The target is the chemotaxis protein CheW from Spirochaetota.

Target sequence: MSTDAENQYVAFKLGNEEYGVKILSVQEIYSLPVLTRIPNTPPFIKGVINLRGDVIPIIDLRTKFNMEHQETGKNSVIIVAKTGAEEKNLKTIGMVVDTVSDVLTFSRDNIQDMPEFSSGINTRYIEKMGKIGDRLVILLNLEKLLSLEELTQIDSISRK

Starting nanobody, numbered sequentially like the target: QVQLQESGGGLVQPGGSLRLSCAASGSISDFLAVGWYRQAPGKQREQVATIFSGGITLYADSVKGRFTISRDNAKNTVYLQMNSLKPEDTAVYYCNAISSRSSYRGGQSWGQGTQVTVSS

Predicted starting complex, target first:
């Protein structure tokens, strides 16, 4: 009955597209609360929340992906996850998404590496795609979502 | 590994109701998600309902409006209230807990299942 969580993803939507992040990186999923906006933060920072005493920066994925901006809806969800390349230097962030749609398990038969794109701006953190029936899910690599500079910026926010 | 024990299954007439319980040996507030899946004979296991740590719920389209998932963190129990039951709801129902915390290996635990039969 047990399965390896390394192959499990939380699926969510931004507009009409479905994305996934590894479940082992996710810590919390809940409704978008009122955010506290912090002046002079990078454009991809939507604001912060207080999570059990910790200040957590909230990432606007549409801005990060250069997608068209939309106001957050009443049903928006925050996925709180660890990001970064090193286990001892992981940062906790929140990501605003339109909705959480599923918890999915992919096998080698229904997951594949993304093709390299010669000029693909958004492909660094999109390494794999999963297919289940008619659904195509873009699998994000949270280790590559934020650059070292961006991680440093959010770390300074979390100290406050 | 966390132990999950389902209860509340049984035989019920169409239109009837049942309440399933899933008791966990550990704190359910420590899980990312706890949910119910079902498997009918000859069918693949399918998601029925899931409740996430922050209270967000997911339902399969086939059960929306009829089933309600809830939890009681003090009792370490997740419930599935099943109303307006149909013969198509007949299945073994499994409780599932998902953790991304480093203290759990494998990340997923399943109960042994409880049979729900909807028949005249």
């Amino acid at each position: 009955m047990s399965t390896d969580a390394e192959n499990q993803y939380v699926a969510f939507k931004l507009g009409n597209e479905e994305y996934g992040v590894k479940i082992l990186s996710v810590q919390e999923i809940y409704s978008l609360p009122v955010l506290t906006r912090i002046p002079n933060t990078p454009p991809f920072i939507k604001g912060v929340i207080n999570l059990r005493g910790d200040v957590i920066p909230i990432i606007d994925l549409r801005t990060k992906f250069n997608m068209e901006h939309q106001e957050t809806g009443k049903n928006s969800v925050i996925i709180v996850a660890k990001t970064g390349a090193e286990e001892k230097n992981l940062k906790t962030i929140g990501m605003v998404v339109d909705t959480v749609s599923d918890v999915l398990t992919f096998s080698r038969d229904n997951i594949q590496d993304m093709p390299e794109f010669s000029s693909g701006i958004n492909t660094r953190y999109i390494e794999k795609m999963g297919k289940i029936g008619d659904r195509l899910v873009i699998l994000l690599n949270l280790e590559k979502l934020l650059s070292l500079e961006e991680l440093t910026q959010i770390d300074s926010i979390s100290r406050k | 590994q966390v132990q999950l024990q389902e209860s509340g299954g049984g035989l019920v007439q169409p239109g009837g109701s049942l309440r399933l319980s899933c008791a966990a040996s550990g704190s359910i507030s420590d899980f990312l998600a706890v949910g119910w899946y079902r498997q009918a004979p000859g069918k693949q296991r399918e998601q029925v309902a899931t409740i996430f740590s922050g209270g967000i719920t997911l339902y399969a389209d086939s059960v929306k409006g009829r089933f309600t998932i809830s939890r009681d963190n003090a009792k370490n129990t997740v419930y599935l209230q099943m109303n307006s039951l149909k013969p198509e709801d007949t299945a073994v129902y499994y409780c599932n807990a998902i953790s991304s915390r480093s203290s759990y290996r494998g990340g997923q635990s399943w109960g042994q299942g409880t049979q729900v039969t909807v028949s005249s």

All structures and binding outcomes here are computed, not measured.

Which tag fits the binder variant Ser100Phe: better, worse or tie?

Result: Predicted far worse than the starting design, our first template. In CDR3, Ser100 touches the target's Leu24 and hydrogen-bonds to its Val26 backbone. Phenylalanine has no hydroxyl and may be too bulky here, though the variant yields no reliable complex to inspect.

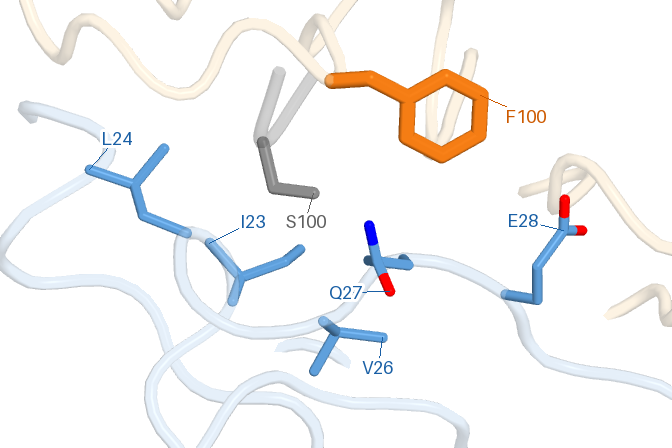
Ser100Phe near the target's Leu24 and Val26, with the old side chain gray, the new one orange and target residues blue. Dashes in these pictures mark polar contacts in a single prediction; the discussion ignores those that don't recur across predictions.

Does Ile98Tyr + Ser100Tyr + Gln108Leu bind more tightly or more loosely than the template?

Result: More loosely, by prediction. Among these CDR3 mutations, Tyr98 still meets the target's Ile23, but Tyr100 loses the bond to its Val26 and only grazes its Gln27 and Glu28. Leu108 touches the target's Gln8 without the former hydrogen bond. The lost bonds may matter, but no mutation is tested alone.

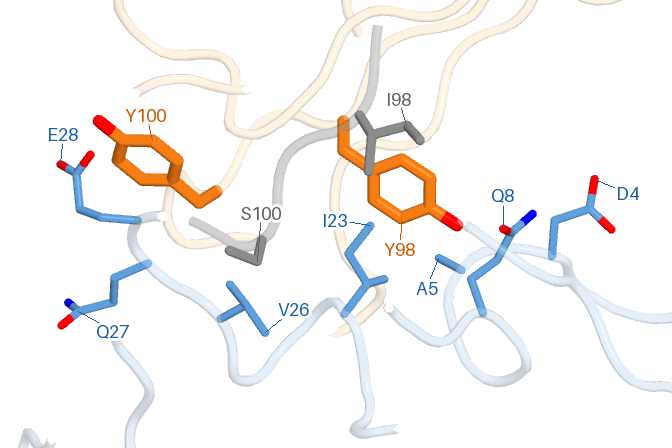
Ile98Tyr and Ser100Tyr with the target's Ile23, Val26, Gln27 and Glu28.

Would Ser53Leu make the binder better?

Result: Probably not; predicted binding looks unchanged. This CDR2 position trades a hydrogen bond to the target's Glu28 for nonpolar contact with it, while the binder's Leu32 reaches the target's Gln27. Gains and losses may cancel, and the template stays.

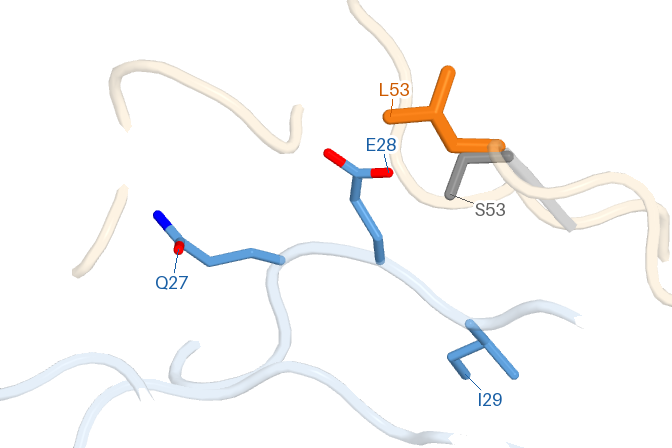
Ser53Leu beside the target's Gln27, Glu28 and Ile29.

What verdict would you give Phe52Asp?

Result: Very unfavourable; predicted binding drops sharply. Phe52, in CDR2, rests against the target's Ile29, Val100 and Val103. The variant cannot be placed with confidence, plausibly because a small, charged side chain suits this hydrophobic patch poorly.

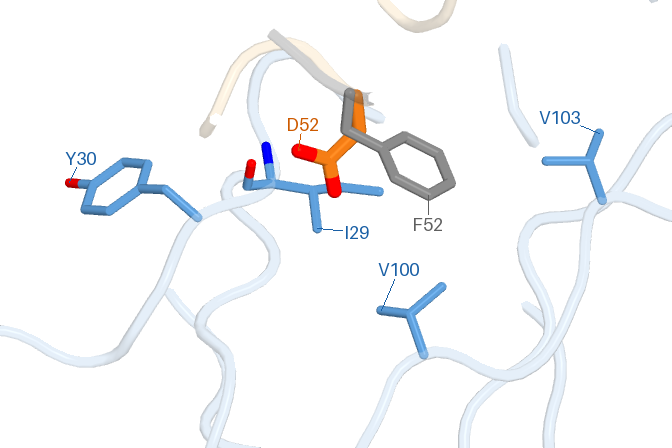
Phe52Asp, laid onto the earlier pose, with the target's Ile29, Val100 and Val103.

Is the Ser53Arg variant a stronger binder?

Result: Yes, it is predicted stronger and becomes the template. Arg53 lies along the target's Glu28, replacing serine's hydrogen bond, and takes over the binder Gly54's backbone bond to the target's Ile29. The binder's Phe52 also reaches the target's Val10. A long, positive side chain may suit the acidic Glu28, although no salt bridge appears.

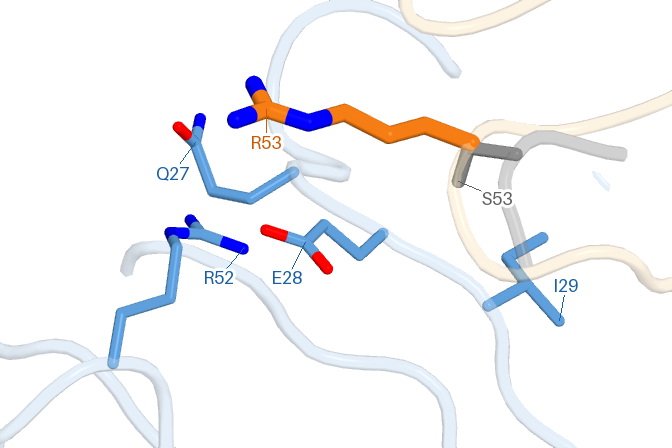
Ser53Arg with the target's Gln27, Glu28, Ile29 and Arg52.

Is Gly54Ser better, worse or a tie?

Result: Worse, in the prediction. Gly54, in CDR2, only skims the target's Ile29 and Tyr30; serine bonds to the Ile29 backbone and touches Tyr30. However, the binder's Arg53 loses the target's Glu28, and its Phe52 loses Val10. A side chain here may unsettle the loop.

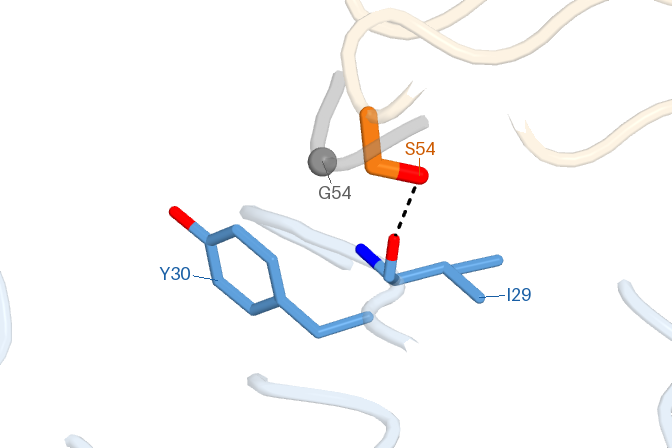
Gly54Ser next to the target's Ile29 and Tyr30.

Does Leu32Tyr + Phe52Tyr + Arg53Tyr tighten or loosen binding?

Result: It loosens predicted binding greatly. In the template, CDR1's Leu32 meets the target's Ile23, Val26 and Gln27, while Phe52 covers its hydrophobic patch and Arg53 its Glu28. The tyrosines may crowd this surface, but no dependable complex emerges and none can be singled out.

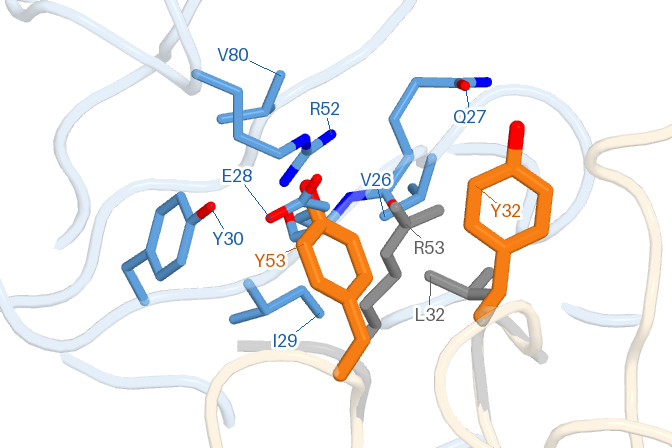
Arg53Tyr and Leu32Tyr, laid onto the earlier pose, with the target's Val26, Gln27, Glu28 and Ile29.

Would Ile98Leu improve the binder?

Result: Probably not; the prediction looks worse. Both side chains touch the target's Ile23, yet the binder's Arg53 loses its hold on the target's Glu28 and Ile29. Isoleucine's branching may help seat the binder, though the local contact does not explain the difference.

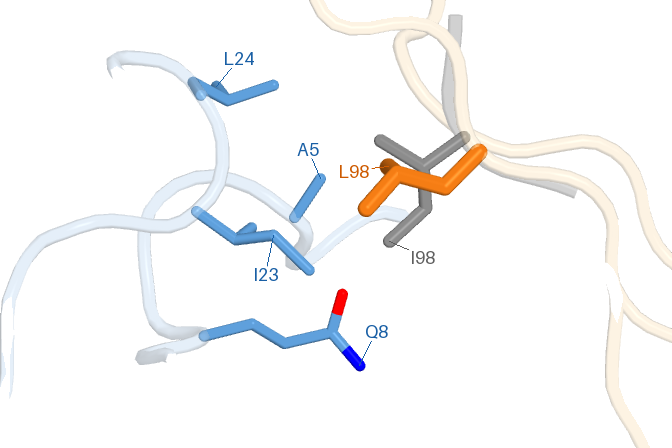
Ile98Leu with the target's Gln8, Ile23 and Leu24.

How would you judge Arg53Thr?

Result: Unfavourable; modelled binding goes down. Threonine just brushes the target's Gln27, Glu28 and Ile29, and the backbone bond to Ile29 reverts to the binder's Gly54. Threonine seems too short to stand in for arginine.

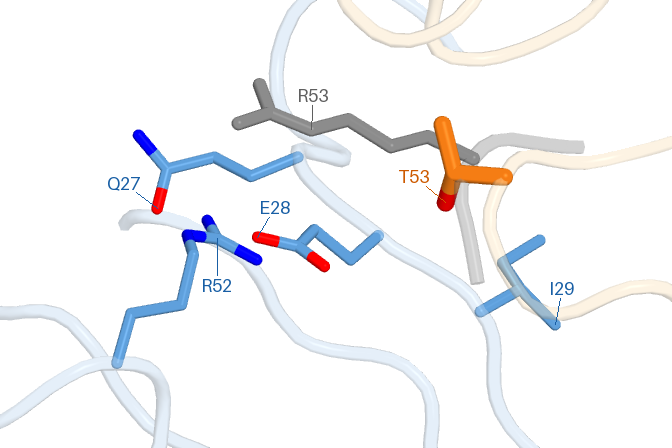
Arg53Thr near the target's Gln27, Glu28 and Ile29.

Does Ser103Met give a stronger binder?

Result: No, it is predicted to bind about as well. Ser103, in CDR3, has no lasting target contact, and methionine only grazes the target's Leu24, apparently too little to matter. The template stays.

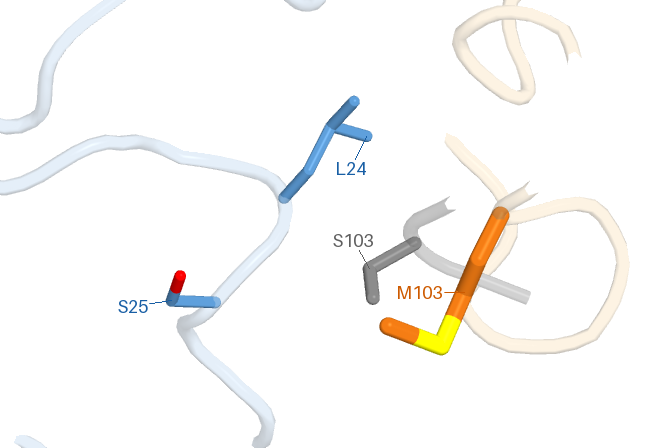
Ser103Met near the target's Leu24 and Ser25.

Which tag goes on Gly54Tyr: better, worse or tie?

Result: Predicted worse. Unlike glycine, tyrosine presses against the target's Glu28 and Tyr30 and hydrogen-bonds to its Arg52. But the binder's Arg53 loses its backbone bond to the target's Ile29. As with serine, new contacts come at the neighbours' expense, suggesting that the loop prefers glycine's small size or flexibility.

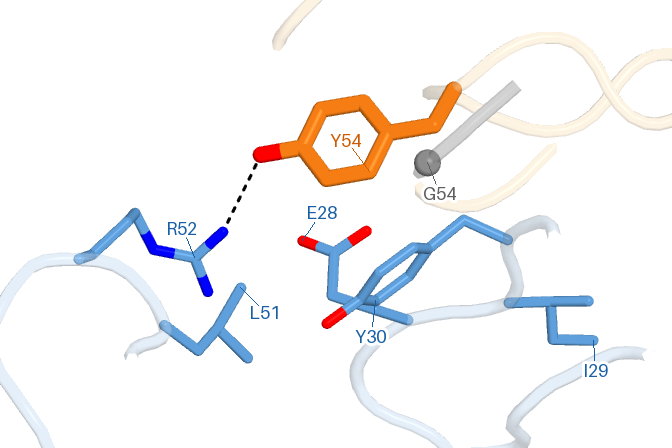
Gly54Tyr with the target's Glu28, Tyr30 and Arg52.

Does Tyr104Arg bind more tightly or more loosely?

Result: Neither; computed binding is about the same. Neither side chain steadily engages the target from this CDR3 position, which probably explains the tie. Tyr104 stays.

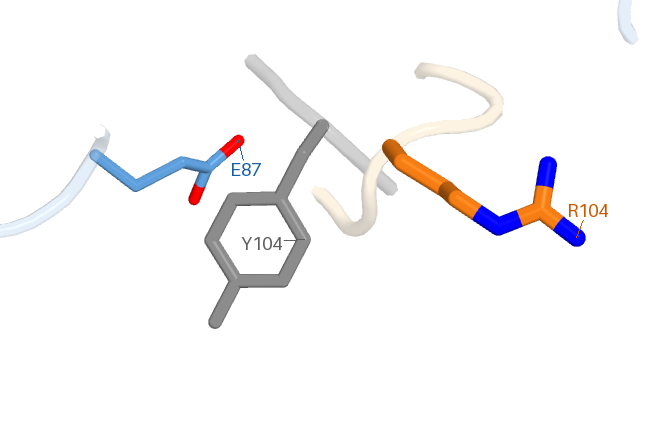
Tyr104Arg with the target's Glu87.

Would Leu32Phe + Arg53Ser + Ile98Ser make the binder better?

Result: Probably not; it is predicted worse. Phe32 adds the target's Val10 and Ile29 but gives up its Gln27, and Ser98 still touches its Ile23. Ser53 bonds to the target's Ile29 backbone but leaves Glu28. Undoing the earlier arginine gain probably contributes, while the other effects cannot be separated.

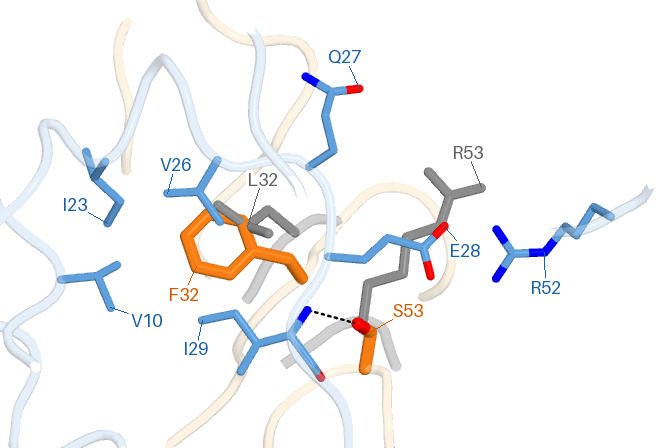
Leu32Phe and Arg53Ser with the target's Val10, Ile23, Val26, Glu28 and Ile29.

What is your verdict on Arg53Val?

Result: Unfavourable; predicted binding falls. Valine keeps contact with the target's Glu28 but loses the backbone bond to its Ile29. Taken with leucine and threonine, this suggests that touching Glu28 is not enough, and that arginine's reach or charge matters.

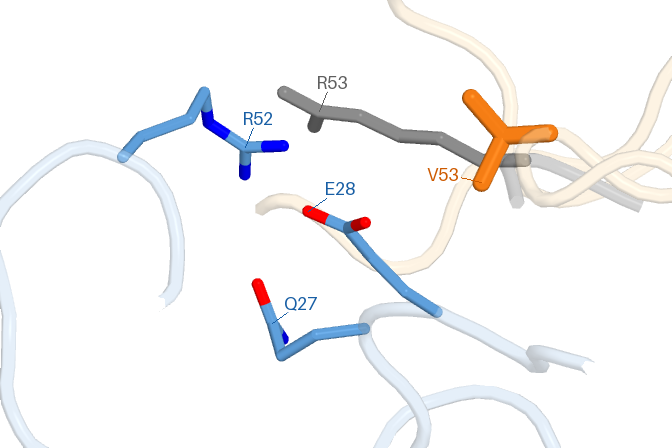
Arg53Val beside the target's Gln27, Glu28 and Arg52.

Is the Phe52Leu variant a stronger binder?

Result: No, it is predicted far weaker, with no trustworthy placement on the target. Leucine is hydrophobic, so the charge of the earlier aspartate is unlikely to be the whole story. The target's Val10, Ile29 and Val103 seem to need the broad phenyl ring.

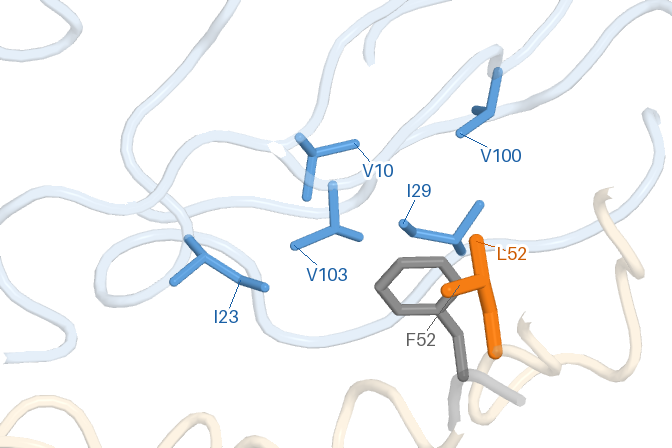
Phe52Leu, with the target's Val10, Ile29 and Val103.

Would you tag Ile56Tyr better, worse or tie?

Result: Predicted better, and it becomes the template. Ile56, in CDR2, touches the target's Ile29, Tyr30 and Val77. Tyrosine keeps these, reaches the target's Val100, and hydrogen-bonds to its Thr99 and Val100 backbone; its own backbone also bonds with the target's Ile29. A ring with a polar tip appears to suit this hydrophobic site edged with hydrogen-bond partners.

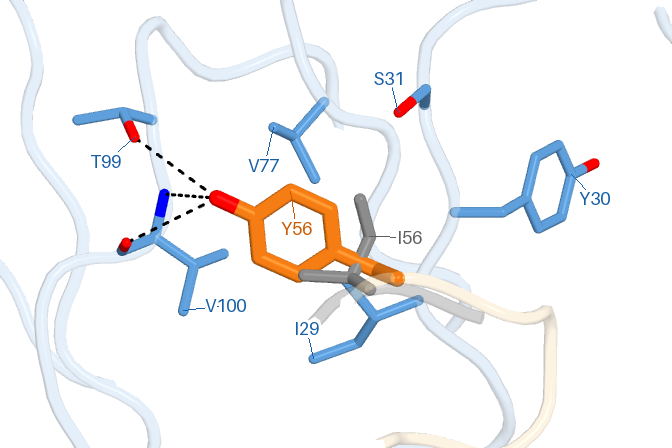
Ile56Tyr with the target's Ile29, Tyr30, Val77, Thr99 and Val100.

Does Phe31Leu + Ser99Pro + Ser102Glu bind more tightly or more loosely?

Result: More tightly, by prediction, so all three enter the template. Positions 31 in CDR1 and 102 in CDR3 make no steady contact before or after, and 99 only skims the target's Leu24. Nearby, the binder's Arg101 gains a salt bridge to the target's Glu87, and its Tyr104 bonds to the target's Asp4 and touches Ala5. CDR3 may be reshaped, perhaps by proline's rigidity, but no single mutation can be credited.

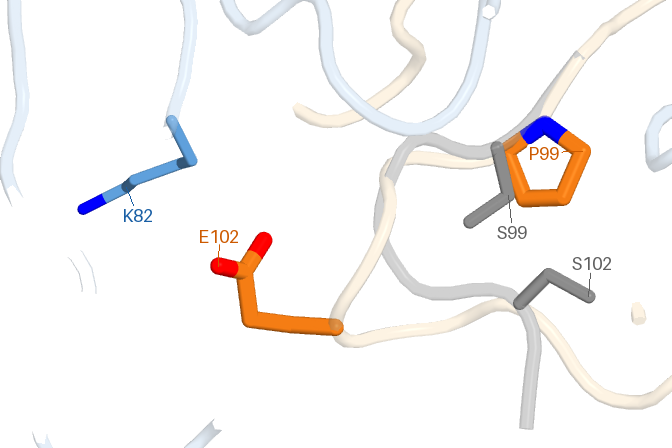
Ser102Glu and Ser99Pro with the target's Lys82, the old binder laid onto the new pose.

Would Leu32Met + Arg53Phe + Ile98Leu improve the binder?

Result: Probably not; the prediction is far worse. Met32 loses the target's Gln27, while Phe53 and Leu98 keep their predecessors' main contacts. Farther away, the binder's Tyr56 loses its bonds to the target's Thr99 and Val100, and its Arg101 loses the salt bridge. Ile98Leu already fared worse alone, but the contacts do not show how the cost is shared here.

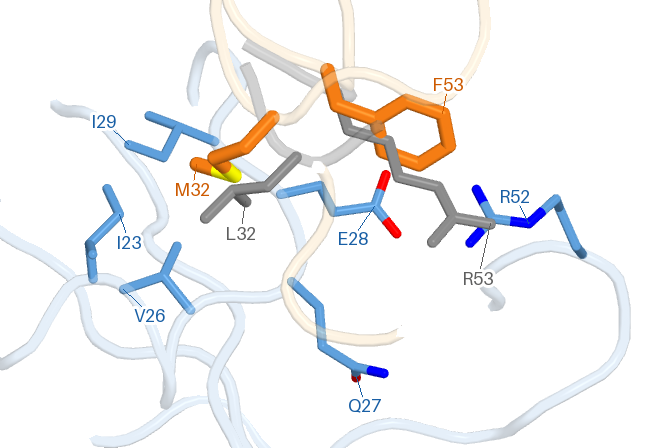
Leu32Met and Arg53Phe with the target's Ile23, Val26, Gln27, Glu28 and Ile29.

The best design overall carries Phe31Leu + Ser53Arg + Ile56Tyr + Ser99Pro + Ser102Glu. It is predicted to bind far better than the start, with a confidently modelled interface.

Final sequence: QVQLQESGGGLVQPGGSLRLSCAASGSISDLLAVGWYRQAPGKQREQVATIFRGGYTLYADSVKGRFTISRDNAKNTVYLQMNSLKPEDTAVYYCNAIPSRESYRGGQSWGQGTQVTVSS

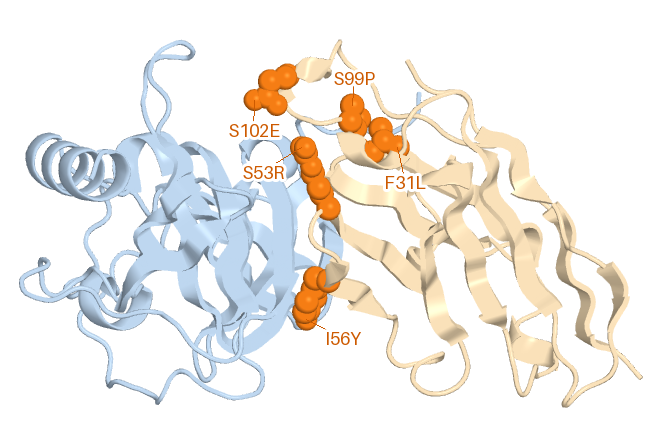
The whole final complex, with the target pale blue, the binder pale orange and side chains that differ from the start as orange spheres.

What, then, does CheW want from a binder? The predictions favor a CDR2 with aromatic Phe52 on the target's Val10, Ile29 and Val103, long, positive Arg53 along its Glu28, and glycine at 54. They favor Tyr56 for combining hydrophobic contact with hydrogen bonds to the target's Thr99 and Val100. The binder's Leu58, never varied, lies against the target's Val100, Ser101 and Asp102.

Elsewhere, the predictions favor keeping aliphatic Leu32 and Ile98 against the target's Ile23, and a small serine at 100. With Leu31, Pro99 and Glu102 present together, the binder's Arg101 pairs with the target's Glu87 and its Tyr104 reaches Asp4, while its Gln108 bonds to the target's Gln8.

The changes to avoid, by these predictions, are losing the ring at binder position 52, shortening 53, adding a side chain at 54, swapping 98 to leucine and putting an aromatic ring at 100.